# Editing a helical minibinder against a viral single-stranded DNA-binding protein

The target is a single-stranded DNA-binding protein, possibly just one domain of it, from an unclassified Caudoviricetes virus.

Target sequence: MNLNKIELIGRVCADPQVKTFDNGGKVCNLSIATNERAYKTSNGIEVQEKTDFHNVTFKGKLAEICGQYVTKGMELYVEGSLHYRRYTDSNNVERTISEIVVRSMQMGRKAGEGNQPPAGGYSGQQQPTQQMFTQNDDLPF

The site includes the target's helical residues Lys61, Leu62, Ile65 and Tyr69, a strand from Arg103 to Met107, and the loop residues Gly108 and Arg109. The binder has 85 residues, and every edit falls in its first or second helix.

Starting binder: SSWRLEFLKAIEEALEAILKLLENRIEALKKSGGDPAAIEALEALRWRLLNFEIRVVQAIEEEEEAEGDDDEDEEEEEEEAEEEG

Predicted structure:
């Protein structure tokens, strides 16, 4: 029995590029960024914000949908499996990269819809422009 | 192959057709300066239908894998109601 399942929600780093194989199959490669916010431990230690970038691959019909509808900055849910590829770079060094081969996705909001909550009047901005201290609606969870 | 696969493909084709009509309607309203609330409602519907089409595509791929005699050992043994008694 095997299980290989990855789920991510993140932001698309660049507009998708769809490639067509010789047999007519299609693939779309994306990078998705996930962000872990900064926090302070119970011991008072500050943990820095961390952003990870994930290589995500869509095949077949999902690649077509991705190419038609996915854009840079879009929030995207993906569900798939983790795979590793080896290749030799231009310096003859073998490299291993990971990729997530998608089986399902859901589209969220486009870039610029404001990922900040509209707290009483701060609507339409990319980020809060005023306070840097956190409020209870600054971080949903 | 199976009737389930043909049915799912018909649903997917219908969803694509509906999505194209919806996209055309949204663009027409934007170009003509239509009601912003109506445009927003149609865009929300479009996103829901698009996400539903994605689920249908996934179901088609699962049916194609099963007909291709792929492994089925990913099925979990969750005792849902597989026994009558």
């Amino acid at each position: 029995m095997n299980l290989n399942k990855i789920e991510l929600i993140g932001r698309v780093c660049a507009d998708p590029q769809v490639k067509t194989f010789d047999n007519g199959g299609k693939v779309c490669n994306l990078s998705i960024a996930t962000n872990e916010r900064a926090y302070k431990t119970s011991n008072g230690i500050e943990v820095q914000e961390k952003t990870d970038f994930h290589n995500v691959t869509f095949k077949g019909k999902l690649a077509e949908i991705c190419g038609q509808y996915v854009t840079k900055g879009m929030e995207l849910y993906v569900e798939g499996s983790l795979h590793y590829r080896r290749y030799t770079d231009s310096n003859n060094v073998e490299r291993t990269i990971s990729e997530i081969v998608v089986r399902s996705m859901q589209m969220g909001r486009k870039a610029g819809e404001g990922n900040q909550p509209p707290a009483g009047g701060y609507s339409g901005q990319q980020q809060p422009t005023q306070q840097m201290f956190t409020q209870n609606d600054d971080l949903p969870f | 192959s199976s009737w389930r696969l043909e049915f799912l493909k018909a649903i997917e084709e219908a969803l694509e057709a509906i999505l194209k009509l919806l996209e055309n309607r949204i663009e027409a309203l934007k170009k003509s300066g239509g009601d912003p609330a109506a445009i927003e409602a149609l865009e929300a519907l479009r996103w829901r239908l698009l996400n539903f089409e994605i689920r249908v595509v996934q179901a088609i791929e699962e049916e194609e894998e099963a007909e291709g005699d792929d492994d089925e050992d990913e099925e979990e043994e969750e005792e849902e109601a597989e026994e009558e008694g």

All structures and outcomes here come from computation, and none is measured. Each variant is built from, and compared with, the best design so far. Initially that is the starting design, which has no reliable placement on the target.

## Alanine 10 to arginine, glutamate 23 to proline

What do a new positive charge and a proline do in the first helix?

Prediction: The pair is predicted to be harmless and is not kept. Proline tends to disrupt helices, but the binder's position is uncertain before and after, so no contacts can be compared.

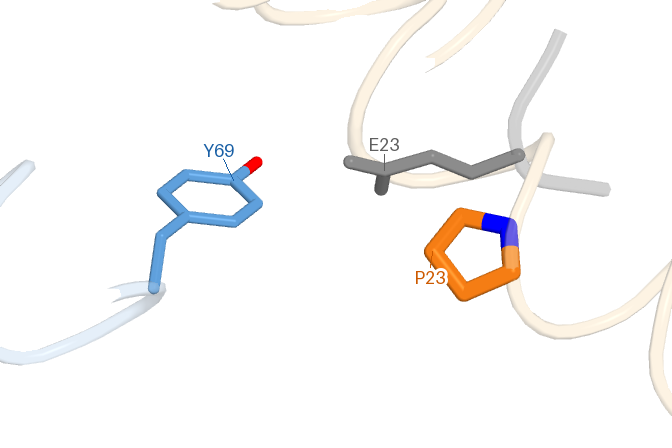
Glutamate 23 to proline with target Tyr69, showing the old side chain in gray, the new in orange and target residues in blue. These views use one predicted model apiece and draw its polar contacts as dashes; the description keeps to bonds found in a majority of the models.

## Valine 57 to glutamate, glutamate 61 to tyrosine

What if the second helix gains an acid at one turn and trades an acid for a ring at the next?

Prediction: This variant ranks lower. Replacing valine with a charge may spoil a nonpolar surface, though no dependable pose supports that inference.

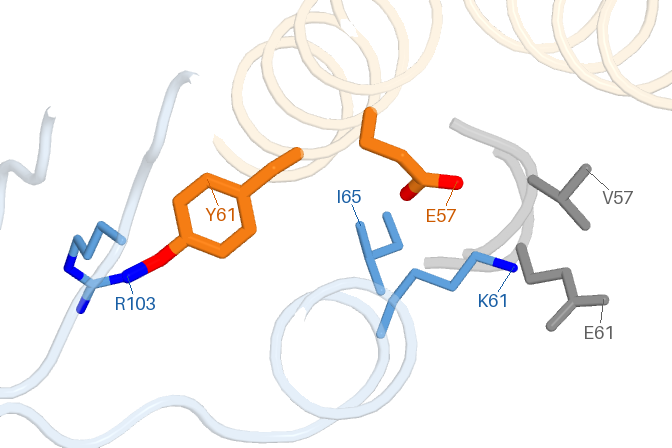
Valine 57 to glutamate and glutamate 61 to tyrosine with target Lys61, Ile65 and Arg103, the old binder overlaid on the new pose.

## Leucine 50 to phenylalanine, isoleucine 54 to lysine

How does the second helix respond when two aliphatic residues become aromatic and charged?

Prediction: The edits are computed to be unfavorable. These positions share a helical face, which lysine makes less hydrophobic, but the placement is too uncertain to blame either edit.

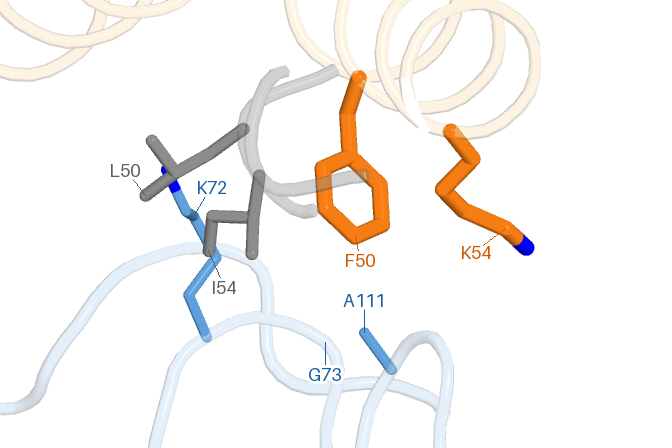
Leucine 50 to phenylalanine and isoleucine 54 to lysine with target Lys72, Gly73 and Ala111, the old binder overlaid on the new pose.

## Glutamate 16 to glutamine, valine 57 to proline

What follows from neutralizing an acid in the first helix and putting proline in the second?

Prediction: The variant comes out behind in the prediction. Proline cannot donate a backbone hydrogen bond and may distort the helix, although there are no reliable contacts to explain the result.

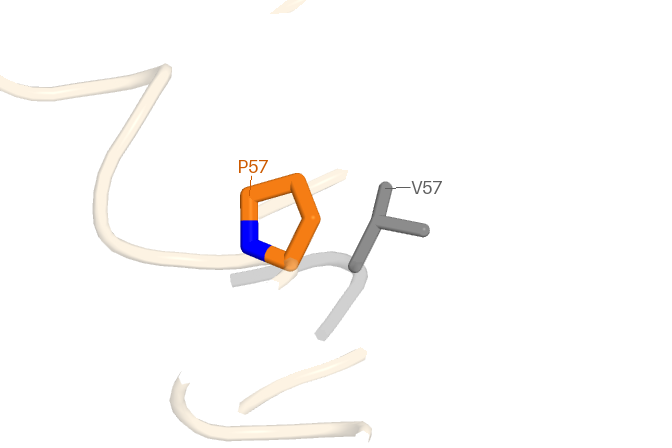
Valine 57 to proline, with the old binder overlaid on the new pose and no target residue near enough to draw.

## Asparagine 51 to threonine, glutamate 65 to tryptophan

Does it matter if the second helix gains a hydroxyl and a large ring?

Prediction: The ranking barely moves, and the starting design stays. Neither new side chain touches the target consistently.

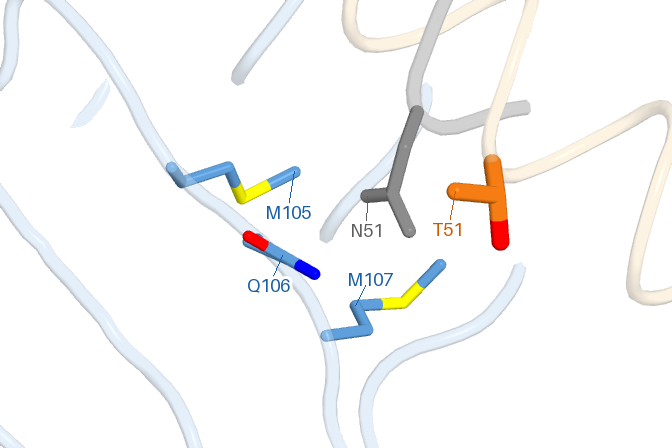
Asparagine 51 to threonine with target Met105, Gln106 and Met107.

## Glutamate 12 to aspartate, isoleucine 54 to methionine

What about two conservative edits, one in each helix?

Prediction: Together they are predicted to impair binding. Aspartate keeps the charge with less reach, and methionine is hydrophobic but more flexible. With the pose unresolved, the cause is unclear.

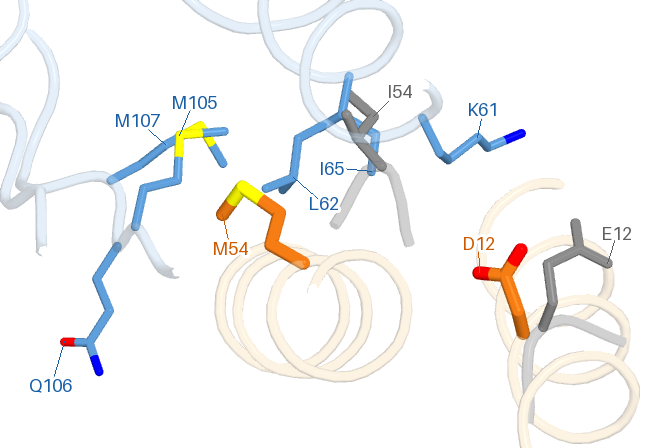
Glutamate 12 to aspartate and isoleucine 54 to methionine with target Lys61, Leu62, Ile65 and Met105 to Met107, the old binder overlaid on the new pose.

## Glutamate 12 to leucine, asparagine 51 to tryptophan

What happens when each helix becomes more hydrophobic?

Prediction: The computed effect is about neutral, and the edits are dropped. The added nonpolar surface does not settle the binder onto the target.

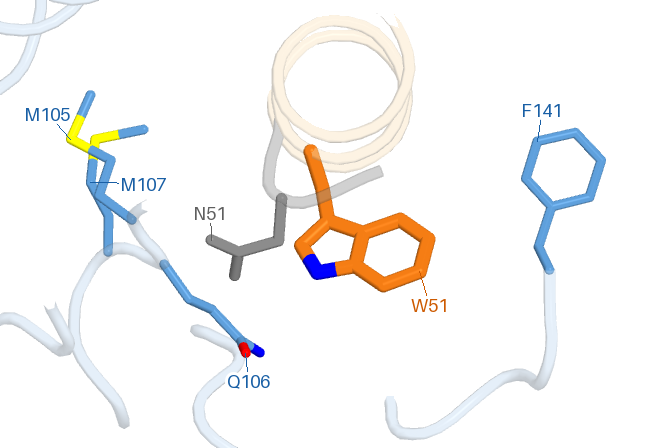
Asparagine 51 to tryptophan with target Met105, Gln106, Met107 and Phe141.

## Glutamate 23 to phenylalanine, glutamine 58 to tyrosine

How does an aromatic ring on each helix fare?

Prediction: This pair is predicted to be harmful. Both polar side chains give way to bulkier ones, but no trustworthy pose shows why that costs anything.

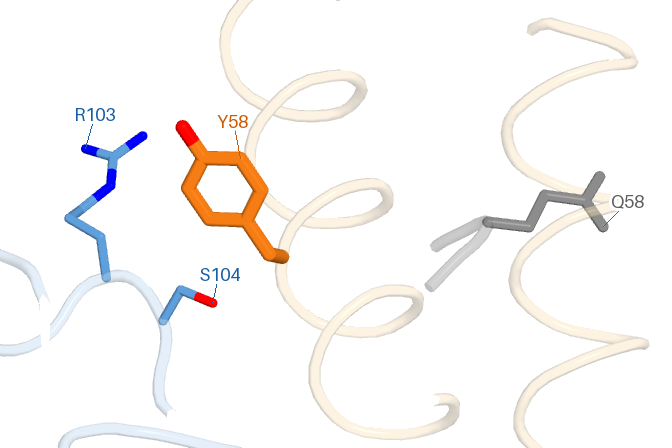
Glutamine 58 to tyrosine with target Arg103 and Ser104, the old binder overlaid on the new pose.

## Leucine 50 to proline, asparagine 51 to glutamate

What do a proline and an acid do side by side in the second helix?

Prediction: The variant ranks about level and is set aside. Its placement remains uncertain, so this says little about what a formed interface would tolerate.

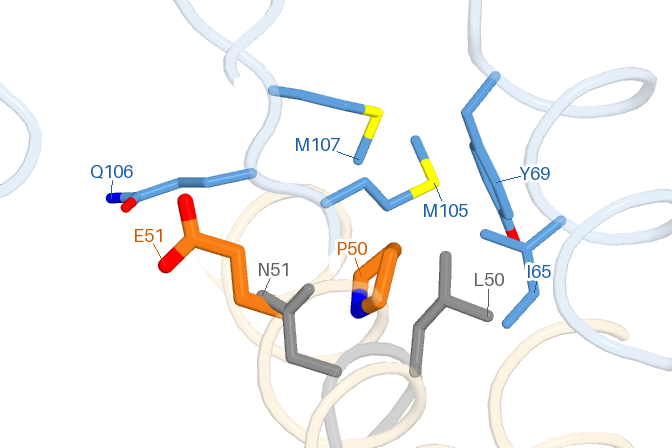
Leucine 50 to proline and asparagine 51 to glutamate with target Ile65, Tyr69 and Met105 to Met107.

## Glutamate 23 to lysine, arginine 46 to isoleucine

What if one charge is reversed in the first helix and another removed from the second?

Prediction: Predicted binding is essentially unchanged, and neither edit is kept. Binder Lys23 lies against target Tyr69, while binder Ile46 finds no lasting partner. That contact brings no net gain here.

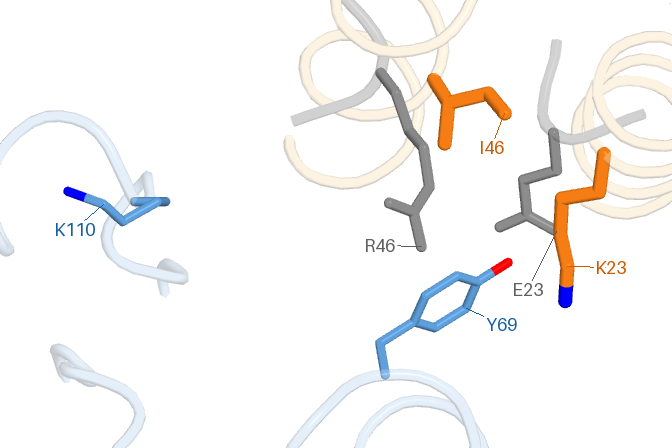
Glutamate 23 to lysine and arginine 46 to isoleucine with target Tyr69 and Lys110.

## Glutamate 23 to asparagine, glutamine 58 to isoleucine

What do a short amide in the first helix and a branched hydrocarbon in the second offer?

Prediction: They are predicted to improve binding greatly, and this becomes the best design so far. A defined pose replaces the uncertain one. Binder Asn23 hydrogen-bonds to target Tyr69, and binder Ile58 rests against target Ser104.

An amide suits tyrosine's hydroxyl, while isoleucine offers compact packing against the strand. These contacts may anchor both helices, where the earlier aromatic pair may have been too bulky. Neither edit is tested alone, so they share the credit.

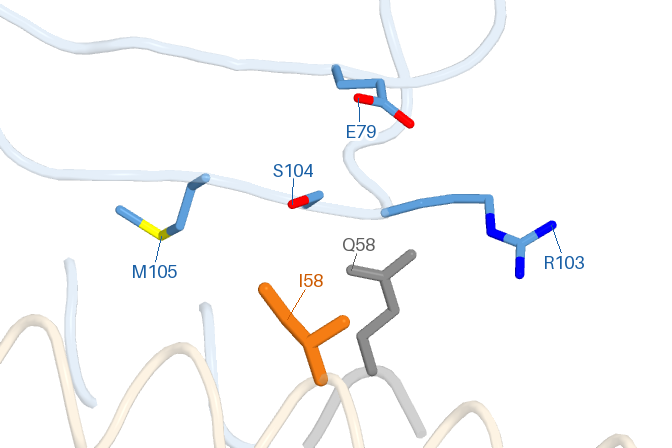
Glutamine 58 to isoleucine with target Glu79, Arg103, Ser104 and Met105.

## Leucine 19 to phenylalanine, isoleucine 54 to valine

What happens when one hydrophobic residue grows in the first helix and another shrinks in the second?

Prediction: The variant ranks far lower. Binder Phe19 only grazes target Tyr69, as leucine does. Binder Ile54 packs against target Ile65, Met105 and Met107, whereas valine, in a shifted pose, keeps the first two and exchanges Met107 for Leu62.

Valine may be too short to span this patch. Variants carrying lysine or methionine here also fall behind, suggesting that isoleucine's shape matters, though each includes a second edit.

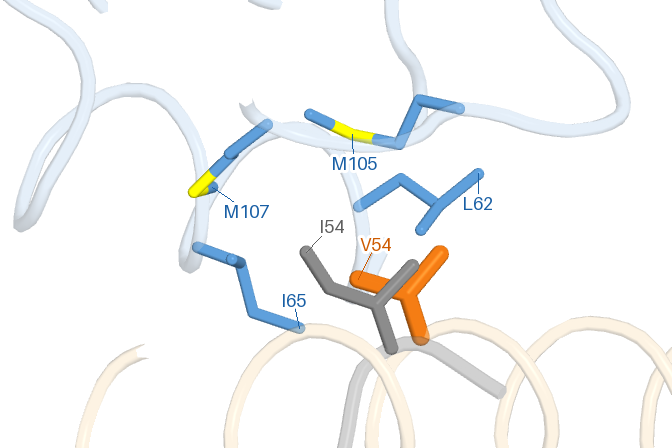
Isoleucine 54 to valine with target Leu62, Ile65, Met105 and Met107.

## Glutamate 12 to valine, arginine 46 to leucine

How does the binder fare with a charged residue in each helix made nonpolar?

Prediction: The edits are computed to be unfavorable. Binder Glu12 forms a salt bridge with target Lys61, and binder Arg46 packs against target Tyr69. Their shorter replacements scarcely reach those partners.

The pose moves, and binder Asn51 gains packing against target Gln106. However, binder Asn23, Trp47 and Arg55 lose their hydrogen bonds to target Tyr69, the Met107 backbone and Ser104, respectively. The original charge and reach may help hold the whole interface in register.

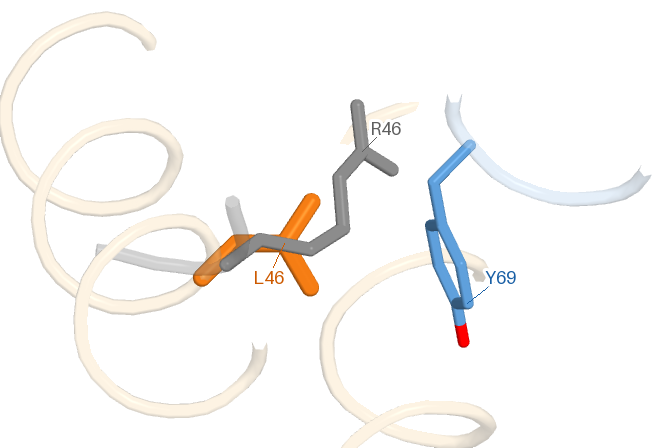
Arginine 46 to leucine with target Tyr69, the old binder overlaid on the new pose.

## Glutamate 43 to lysine, glutamate 61 to phenylalanine

What if two acids in the second helix become a base and a ring?

Prediction: This variant comes out behind in the prediction. Binder position 43 makes no persistent contact either way. Binder Phe61 packs against target Leu62, which glutamate only brushes, but binder Arg55 loses its hydrogen bond to target Ser104. That loss may outweigh the packing, or the extra positive charge may suit this basic site poorly.

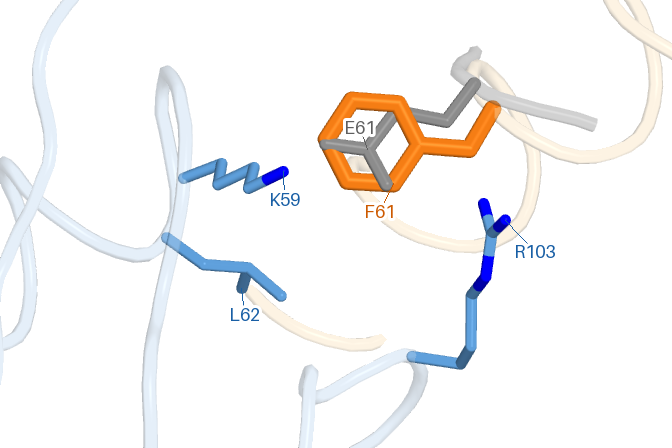
Glutamate 61 to phenylalanine with target Lys59, Leu62 and Arg103.

## Leucine 50 to tryptophan, asparagine 51 to histidine

What do two neighboring rings do in the middle of the second helix?

Prediction: They are predicted to impair binding severely. Beforehand, binder Leu50 packs against target Ile65, Tyr69 and Met107, and binder Asn51 both touches Met107 and hydrogen-bonds to its backbone. Afterward, the binder has no reliable placement. Crowding or the loss of asparagine's hydrogen bond could be responsible.

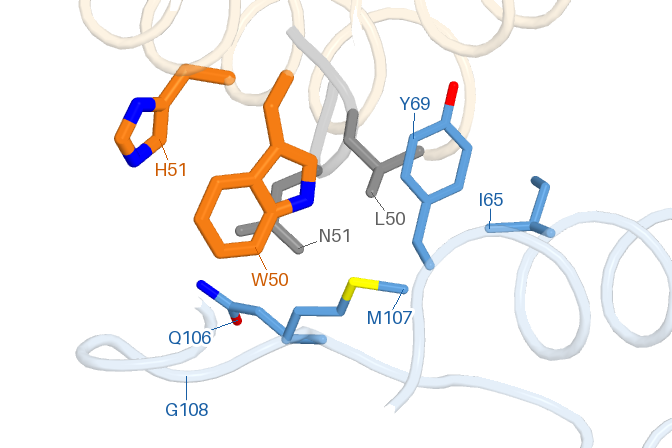
Leucine 50 to tryptophan and asparagine 51 to histidine with target Ile65, Tyr69 and Gln106 to Gly108, the variant overlaid on the earlier pose.

## Alanine 44 to aspartate, leucine 50 to valine

What comes of adding an acid and shortening a hydrophobic residue in the second helix?

Prediction: The variant ranks higher and becomes the best design so far. Where alanine has no steady partner, binder Asp44 forms a salt bridge with target Arg109. Binder Val50 retains target Tyr69 and Met107 but gives up Ile65. The pose shifts, and binder Ile54 loses its contact with Met107.

The new charge pairing may outweigh the lost packing, or valine may let the helix sit more comfortably. The two effects cannot be separated.

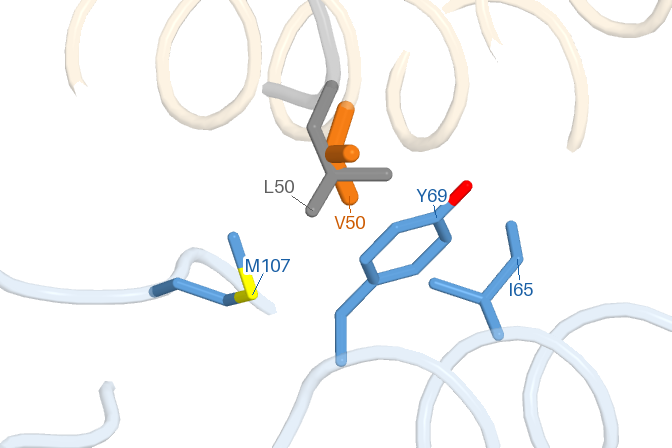
Leucine 50 to valine with target Ile65, Tyr69 and Met107.

## Tryptophan 47 to phenylalanine, glutamate 53 to leucine

How much do two polar groups on the second helix matter?

Prediction: The edits are predicted to be harmless but bring no gain, and are not kept. Binder Phe47 preserves tryptophan's packing against target Met107, Gly108 and Arg109. Lacking a ring NH, it loses the backbone hydrogen bonds to Met107 and Gly108. Binder Leu53 contacts target Ile65, just as glutamate does. Packing may be what counts at both positions, unless leucine offsets the lost bonds.

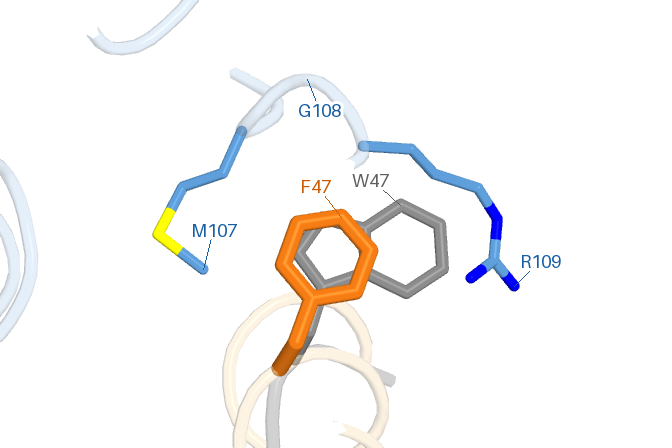
Tryptophan 47 to phenylalanine with target Met107, Gly108 and Arg109.

## The best design overall

The best design carries glutamate 23 to asparagine, alanine 44 to aspartate, leucine 50 to valine and glutamine 58 to isoleucine. It ranks far higher than the start, and its interface is predicted with confidence.

Final binder: SSWRLEFLKAIEEALEAILKLLNNRIEALKKSGGDPAAIEALEDLRWRLVNFEIRVVIAIEEEEEAEGDDDEDEEEEEEEAEEEG

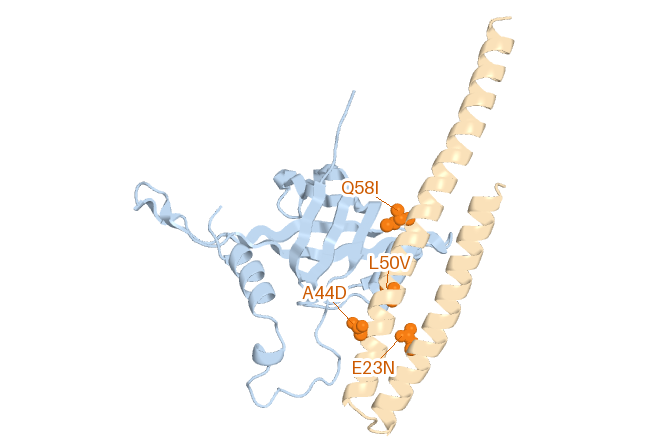
The final complex, with the target pale blue, the binder pale orange and side chains that differ from the start as orange spheres.

## What this target wants

The predictions favor compact hydrophobic residues along the binder's second helix. Val50 meets target Tyr69 and Met107, Ile54 meets Ile65 and Met105, Val57 meets Lys61 and Leu62, and Ile58 meets Ser104. An aromatic residue at binder position 47 covers the target from Met107 to Arg109.

Around this core, they favor small amides, with binder Asn23 hydrogen-bonded to target Tyr69 and binder Asn51 to the Met107 backbone. The long binder Arg46 also lies against Tyr69. Acids complement the target's bases: binder Glu12 and Glu16 pair with Lys61, Asp44 with Arg109, and Glu65 with Arg103. Binder Arg48 sits near the like-charged target Arg109, a possible weakness that is untested.

Because every variant pairs two edits, the cautions apply to combinations. The predictions disfavor those that replace binder Ile54 or Val57, crowd positions 50 and 51 with rings, or make Glu12 and Arg46 nonpolar.